Minibinder design against large ribosomal subunit protein bL21

Target, bL21 from Planctomycetota (possibly a single domain): MYAIIVDGGRQYRVEPGMELDLDYREIQSGENITLAKVLCVGGEEGLTLGTPTVEGTVVTASVLGPKQGEKIYVQKFRRRKHSKKRTGHRPLYTRVRIESIGAA

Starting binder, 87 residues: DVKMRKFRSLLSQIGQYAEKAGDKDSRQLWRSMEKYLRKAKSRKEKLKIAEKMVLIYEAIYPSTDDKSSRNIKRILRALRALIKLLQ

Here is the predicted structure of the unmutated complex.
Amino acid sequence: MYAIIVDGGRQYRVEPGMELDLDYREIQSGENITLAKVLCVGGEEGLTLGTPTVEGTVVTASVLGPKQGEKIYVQKFRRRKHSKKRTGHRPLYTRVRIESIGAA
Amino acid sequence: DVKMRKFRSLLSQIGQYAEKAGDKDSRQLWRSMEKYLRKAKSRKEKLKIAEKMVLIYEAIYPSTDDKSSRNIKRILRALRALIKLLQ
Repeated sequence: MYAIIVDGGRQYRVEPGMELDLDYREIQSGENITLAKVLCVGGEEGLTLGTPTVEGTVVTASVLGPKQGEKIYVQKFRRRKHSKKRTGHRPLYTRVRIESIGAA
Repeated sequence: DVKMRKFRSLLSQIGQYAEKAGDKDSRQLWRSMEKYLRKAKSRKEKLKIAEKMVLIYEAIYPSTDDKSSRNIKRILRALRALIKLLQ
């Protein structure tokens, strides 16, 4: 059984027990979140397509903690009279474990 | 009239590729898409359905080089042509 969800403008294929990195949010490790933008649910019983989402179905996940991604640089390199402007940072994600796909 | 003929042709192609893909999800996605497109009352609604189907197919079938993915790639190509037609 799997679901296709949208979170933060990105789509994810998720199954119970799976871990993934979502857009950062300020939620403590061990707490649960509900991912309600479910586009479809698939499995052996067939596929249910949302209109626009699958009503009455949510994905429950538990927060494992914050995660830093690979370092990215925002660099605009052009010759300018003042321009040494470079920011480097690691994007933050929230790592979660998918606990269930089911009725809200 | 010419747009409606192209629309129906693209839907027929998607259905043929879904059958050739041979997997249950691709056929059910095709049947669901056809059902919702038939219910849609405007070109704008049809466009939204087609765009959602691309997202769903891409999420269910990650890019691979196996033989079964060829029909999925053809479905996606036809869906993108359909989106262009509806824009």

The target site comprises strand residues Y2, I4, V6, Q11 to R13, L39, C40, G43, L47 and L49, plus loop residues E44 to G46 and G50 to P52. All structures and binding effects here are model predictions, not experimental findings. Each mutant is made from, and compared with, the best design so far, called the incumbent. The first incumbent is the starting binder, which the model cannot place with confidence.

With K to E at position 48, in binder helix 3, predicted affinity rises, and the mutant becomes the incumbent. The binder now has a defined pose, yet E48 makes no lasting contact with the target. The effect may be indirect, perhaps from easing the positive charge of a lysine-rich stretch.

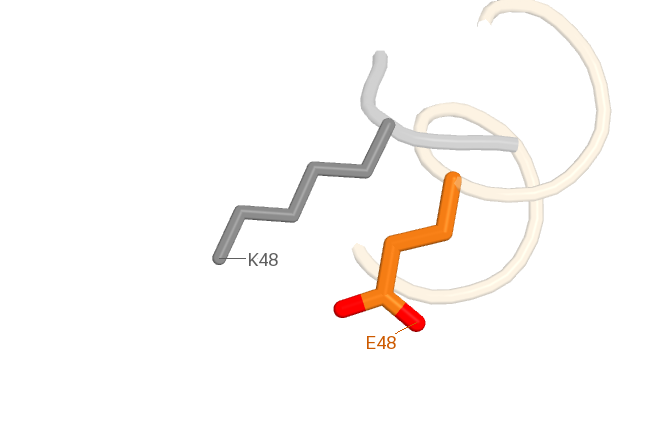
K to E at binder position 48, with the old side chain gray and the new one orange; target residues, blue in these close-ups, are too distant to appear. Throughout, dashed lines are the polar contacts of just the one model drawn; the discussion ignores those that don't recur across predictions.

Combining Y to S at position 36 with E to L at position 58 is predicted to weaken binding, and the pose becomes uncertain. In the incumbent, Y36 of helix 2 rests against target L49 and hydrogen-bonds to its backbone, while E58 of helix 3 hydrogen-bonds to target Q11. Serine is much shorter and leucine has no polar side-chain group, so either could be responsible.

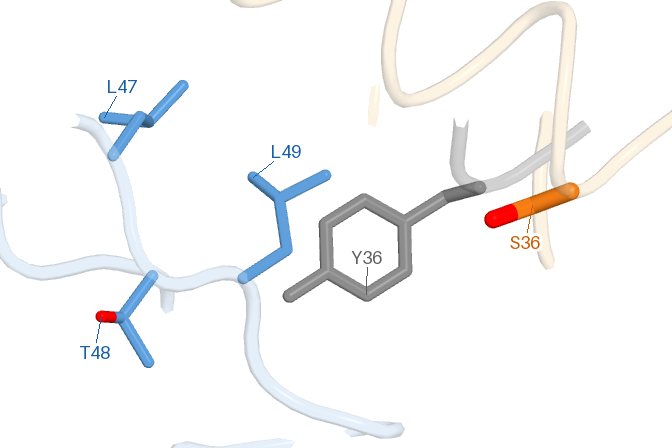
Y to S at binder position 36, with target L47, T48 and L49.

Predicted binding is far weaker with Q to Y at position 28 and A to Q at position 59. No reliable pose remains. Binder Q28 only grazes target G43, E44 and G46, whereas A59 sits against target I4 and Q11. Both replacements add bulk that may not fit.

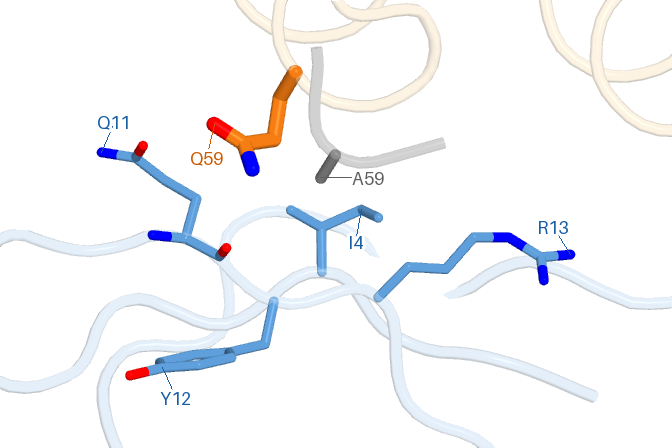
A to Q at binder position 59, with target I4, Q11, Y12 and R13.

The pair K to R at position 24 and K to S at position 52 is predicted to strengthen binding, and both are carried forward. Binder K24 only brushes target E44, but R24 hydrogen-bonds to the backbone of target G43. Binder S52 gives up the lysine's packing and its backbone bonds to target G50 and P52, keeping just light contact with L39 and P52. Meanwhile, binder D25 and Q28 engage target L47, and binder S32 meets target L49. Helix 2 appears to seat better, though neither mutation can be credited alone.

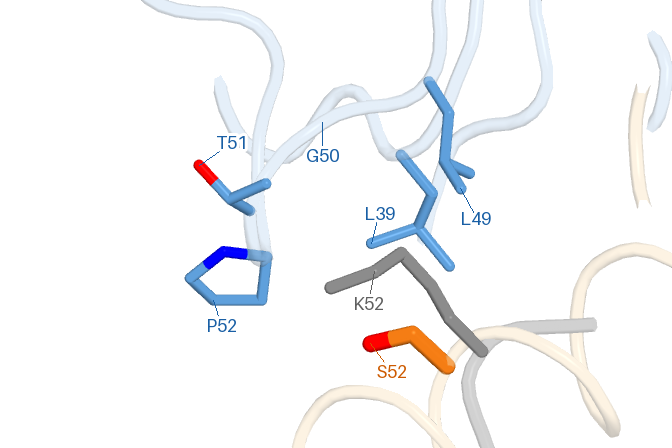
K to S at binder position 52, with target L39, L49, G50, T51 and P52.

Predicted affinity falls with L to D at position 55 and E to L at position 58, and the binder has no dependable placement. The incumbent's L55 lies against target Q11 and L39, where a charged aspartate probably suits poorly. Leucine at 58 also cannot keep the hydrogen bond to Q11.

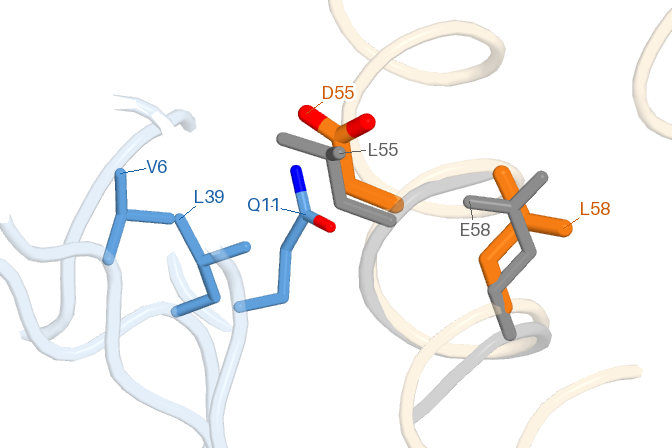
L to D at binder position 55 and E to L at 58, with target V6, Q11 and L39.

A to V at position 59, together with S to E at position 63, makes predicted affinity fall sharply and leaves the pose unresolved. Binder S63 is a loop residue without a persistent target contact. Crowding by valine against target I4 and Q11 is plausible, but the added charge could matter too.

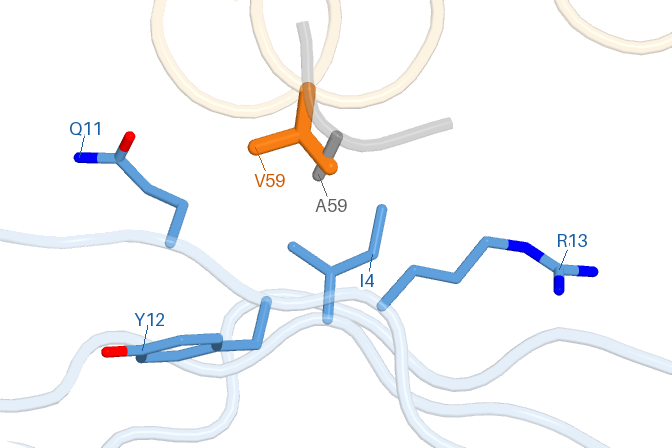
A to V at binder position 59, with target I4, Q11, Y12 and R13.

When A to V at position 59 comes with P to R at position 62, predicted binding is weaker. Binder V59 keeps target I4 and Q11 and adds R13, while R62 skims Q11, where the proline had no regular contact. However, binder I60 loses target Y2 and I4, and binder D25 loses target L47. The branched valine may prop its neighbor away from the surface.

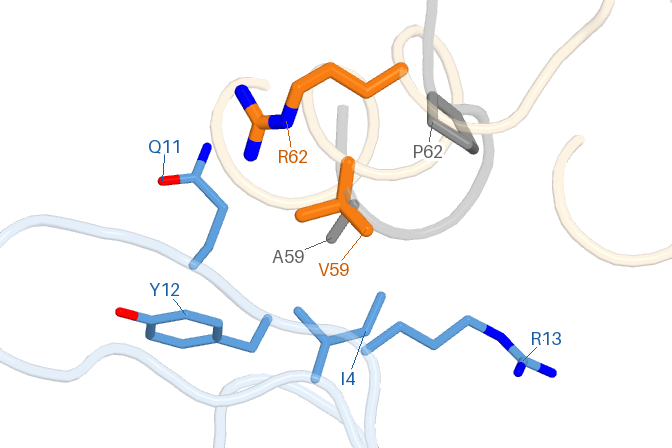
A to V at binder position 59 and P to R at 62, with target I4, Q11, Y12 and R13.

Y to F at position 36 plus S to Q at position 52 is predicted to weaken binding. Binder F36 still contacts target L49 and T51 but, lacking the hydroxyl, loses the bond to the L49 backbone. Binder Q52 gains packing on target L39 and P52 and backbone bonds to G50 and P52, and binder I56 reaches target L49. These gains leave the decline unexplained, although they echo the earlier lysine: more contact from position 52 need not help.

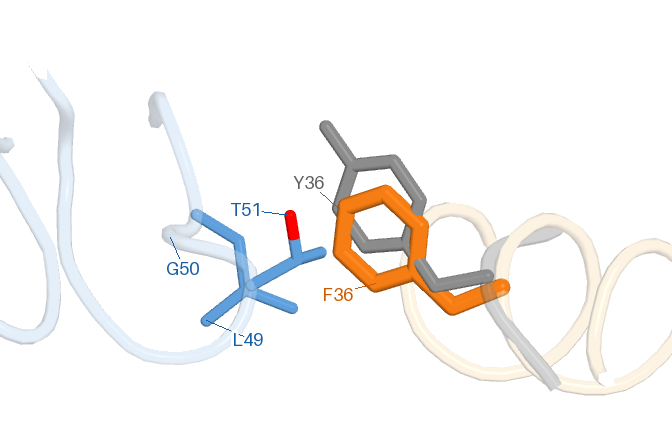
Y to F at binder position 36, with target L49, G50 and T51.

Q to E at position 28 leaves predicted affinity essentially unchanged, so the incumbent stays. The similarly shaped glutamate keeps the hydrogen bond to the backbone of target L47, while its packing moves from L47 to G46.

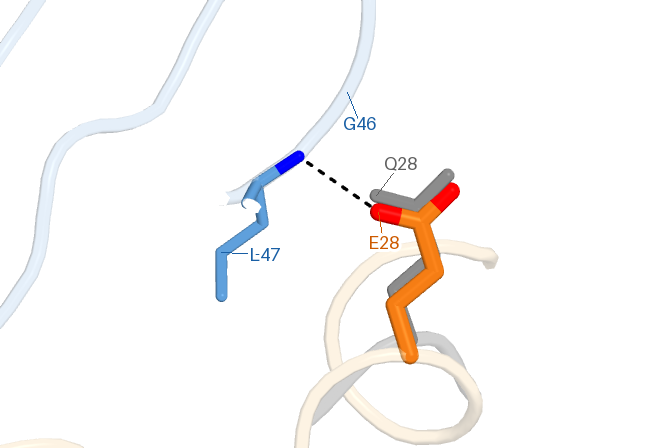
Q to E at binder position 28, with target G46 and L47.

With L to G at position 29 and S to F at position 52, predicted binding is much weaker and the pose is lost. Glycine removes the binder side chain that lies against target L47 and tends to destabilize helices. Phenylalanine may also be too large beside target L39 and P52.

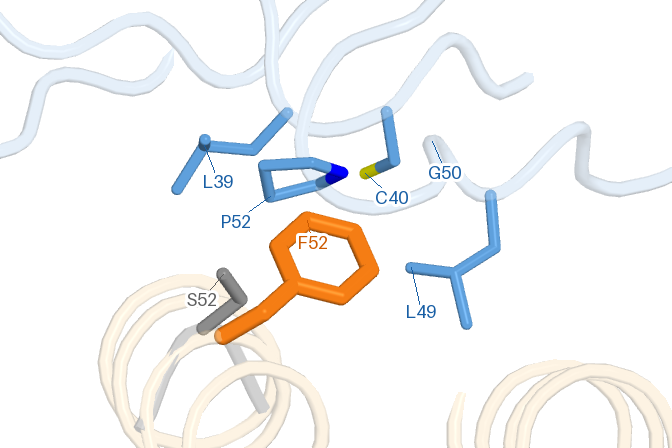
S to F at binder position 52, laid onto the incumbent's pose, with target L39, C40, L49, G50 and P52.

For R to S at position 24 with Q to M at position 28, predicted affinity falls steeply and no trustworthy pose emerges. The original binder residues hydrogen-bond to the target backbone at G43 and L47, respectively. Serine is probably too short to stand in for arginine, and methionine is largely nonpolar.

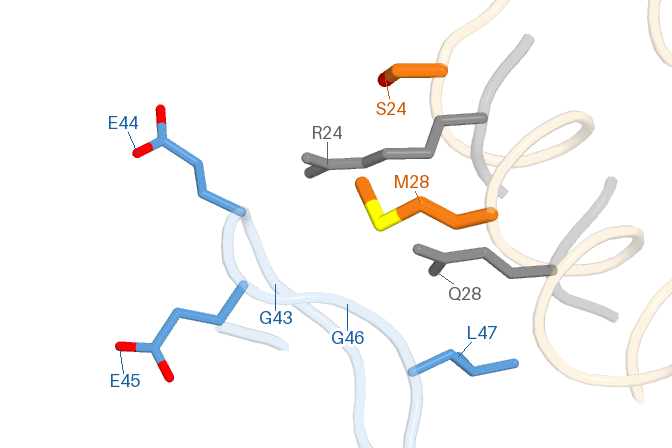
Q to M at binder position 28 and R to S at 24, with target G43, E44, E45, G46 and L47.

On its own, L to D at position 55 is predicted to weaken binding greatly. This single mutation is enough to unsettle the pose, suggesting that the patch at target Q11 and L39 needs a nonpolar partner.

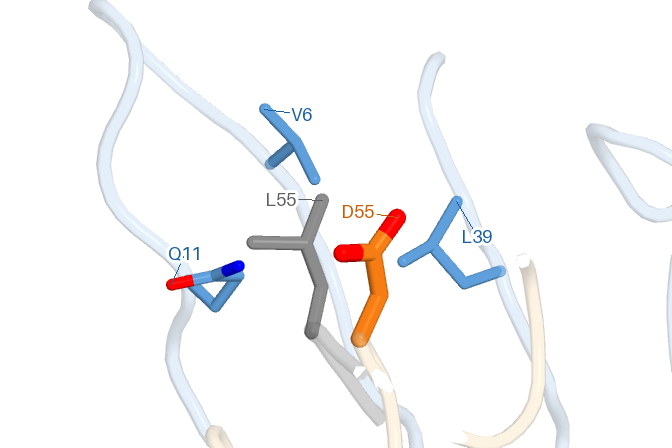
L to D at binder position 55, with target V6, Q11 and L39.

Predicted binding is weaker after M to K at position 53 and I to R at position 60. Binder K53 abandons methionine's contact with target L49, and R60 trades close packing on target Y2 and I4 for glancing contact with Y2 and L47. The pose shifts, creating some new contacts but breaking the backbone bonds from binder Q28 and Y36. Charges seem poor substitutes on this hydrophobic surface.

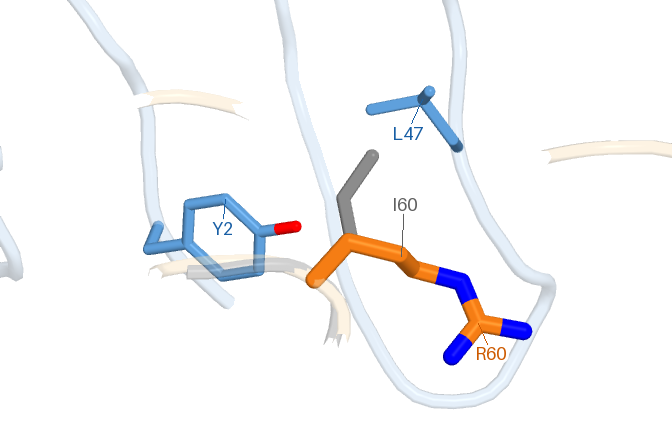
I to R at binder position 60, with the old binder laid onto the new pose and target Y2 and L47 shown.

Pairing L to M at position 29 with E to Q at position 58 produces a large fall in predicted affinity, with no clear pose. The mutations alter the binder's partners for target L47 and Q11. Both are chemically mild, and the contacts do not account for so large an effect.

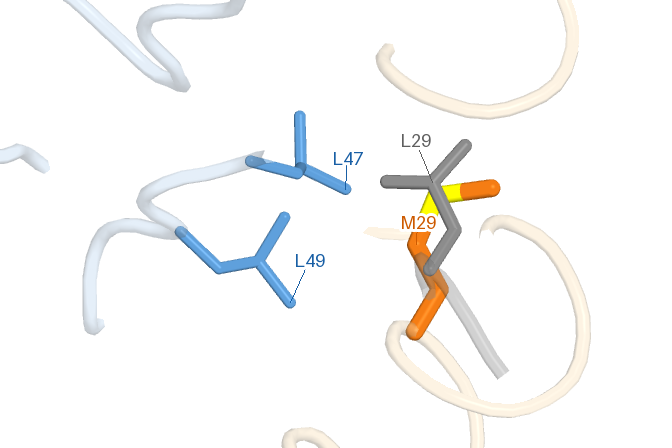
L to M at binder position 29, with target L47 and L49.

With S to K at position 32 and I to Q at position 49, predicted binding is far stronger, and this mutant takes over as incumbent. Binder S32 packs only against target L49, whereas the longer K32 lies across L47 and L49 and hydrogen-bonds to the L47 backbone. Binder Q49 bonds to the backbone of target G50, where isoleucine had no stable contact. These additions apparently outweigh binder Y36 losing both its packing and its bond to target L49.

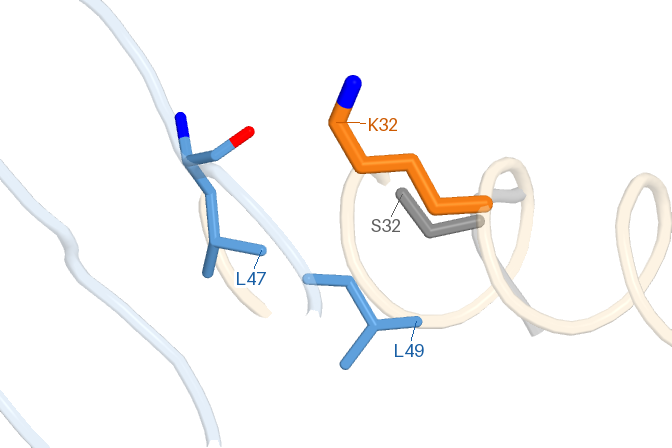
S to K at binder position 32, with target L47 and L49.

In this background, L to D at position 55 makes predicted affinity fall. The pose survives, with binder D55 touching target L39 but no longer Q11, and binder R24 regaining a backbone bond to target G43. The improved interface may cushion the loss of leucine.

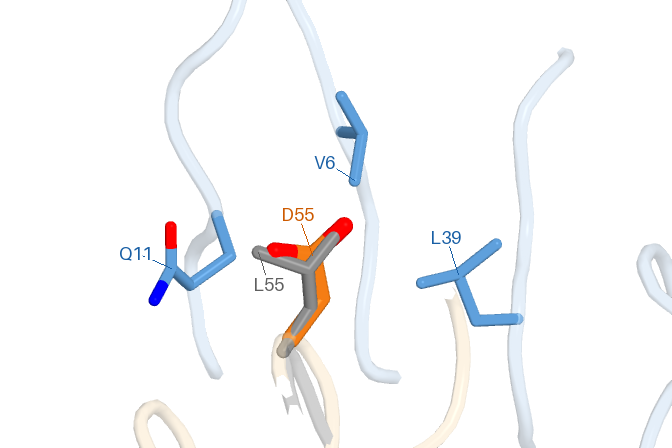
L to D at binder position 55, with target V6, Q11 and L39.

L to M at position 29, taken alone, is predicted to weaken binding. Methionine still meets target L47, but binder D25 loses that contact, while binder R24 picks up the bond to target G43. Branched leucine may fit here better than the more flexible methionine.

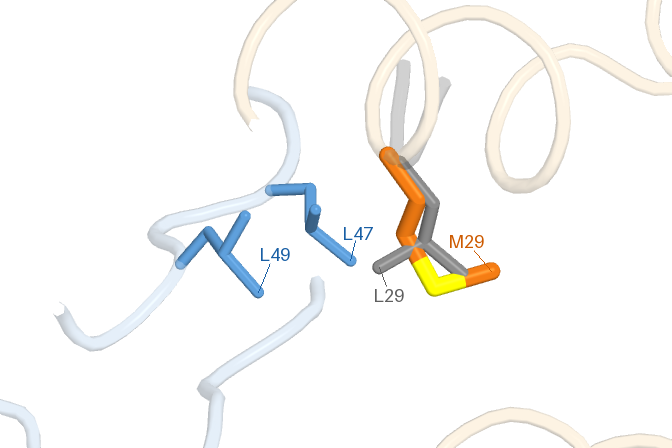
L to M at binder position 29, with target L47 and L49.

Predicted binding is about the same with E to L at position 58 and Y to E at position 61, and neither is kept. Binder L58 packs against target Q11 in place of a hydrogen bond, and position 61 stays out of steady contact. Binder D25 gains packing on target Y2 as binder I60 loses it. The bond to Q11 thus looks dispensable in this setting.

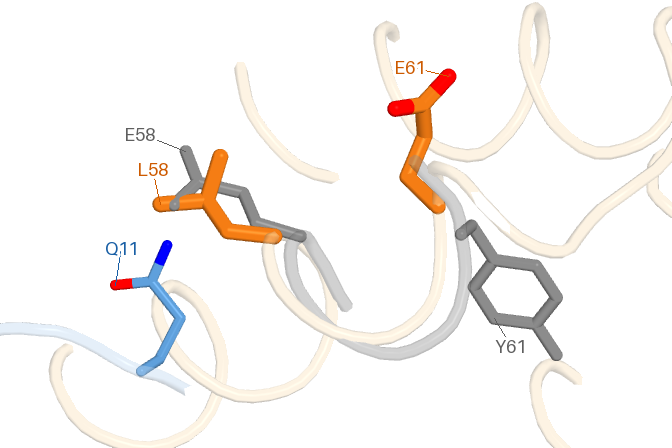
E to L at binder position 58 and Y to E at 61, with target Q11.

The best design carries R24, K32, E48, Q49 and S52. Its modelled interface is confident, and its predicted binding is far stronger than that of the start.

Final binder: DVKMRKFRSLLSQIGQYAEKAGDRDSRQLWRKMEKYLRKAKSRKEKLEQAESMVLIYEAIYPSTDDKSSRNIKRILRALRALIKLLQ

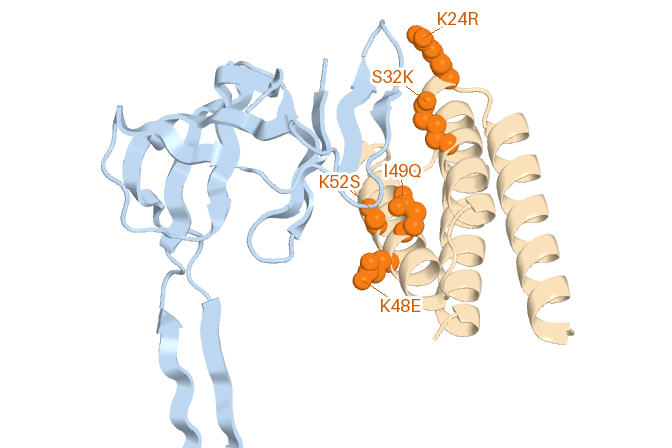
The final complex, with the target pale blue, the binder pale orange and side chains that differ from the start as orange spheres.

For this target, the predictions favor nonpolar packing bordered by hydrogen bonds to exposed backbone. On binder helix 3, M53 covers target L49, L55 meets Q11 and L39, and I56 meets I4, L39 and C40. A small A59 and a hydrophobic I60 complete the patch around target Y2, I4 and Q11. On helix 2, leucine is preferred at 29 against target L47, and Y36 rests on target T51.

At the border, long polar binder side chains are favored: R24 reaches the target backbone at E44 in the final model, Q28 and K32 at L47, and Q49 at G50. Binder D25 adds a hydrogen bond to target Y2. Position 28 accepts glutamate, position 58 appears flexible, and E48 helps without direct contact.

The predictions argue most directly against aspartate at binder position 55 and methionine at 29. Charges at 53 and 60, larger residues at 52 and 59, and replacing Y36 also look unfavorable, though that evidence comes only from paired mutations.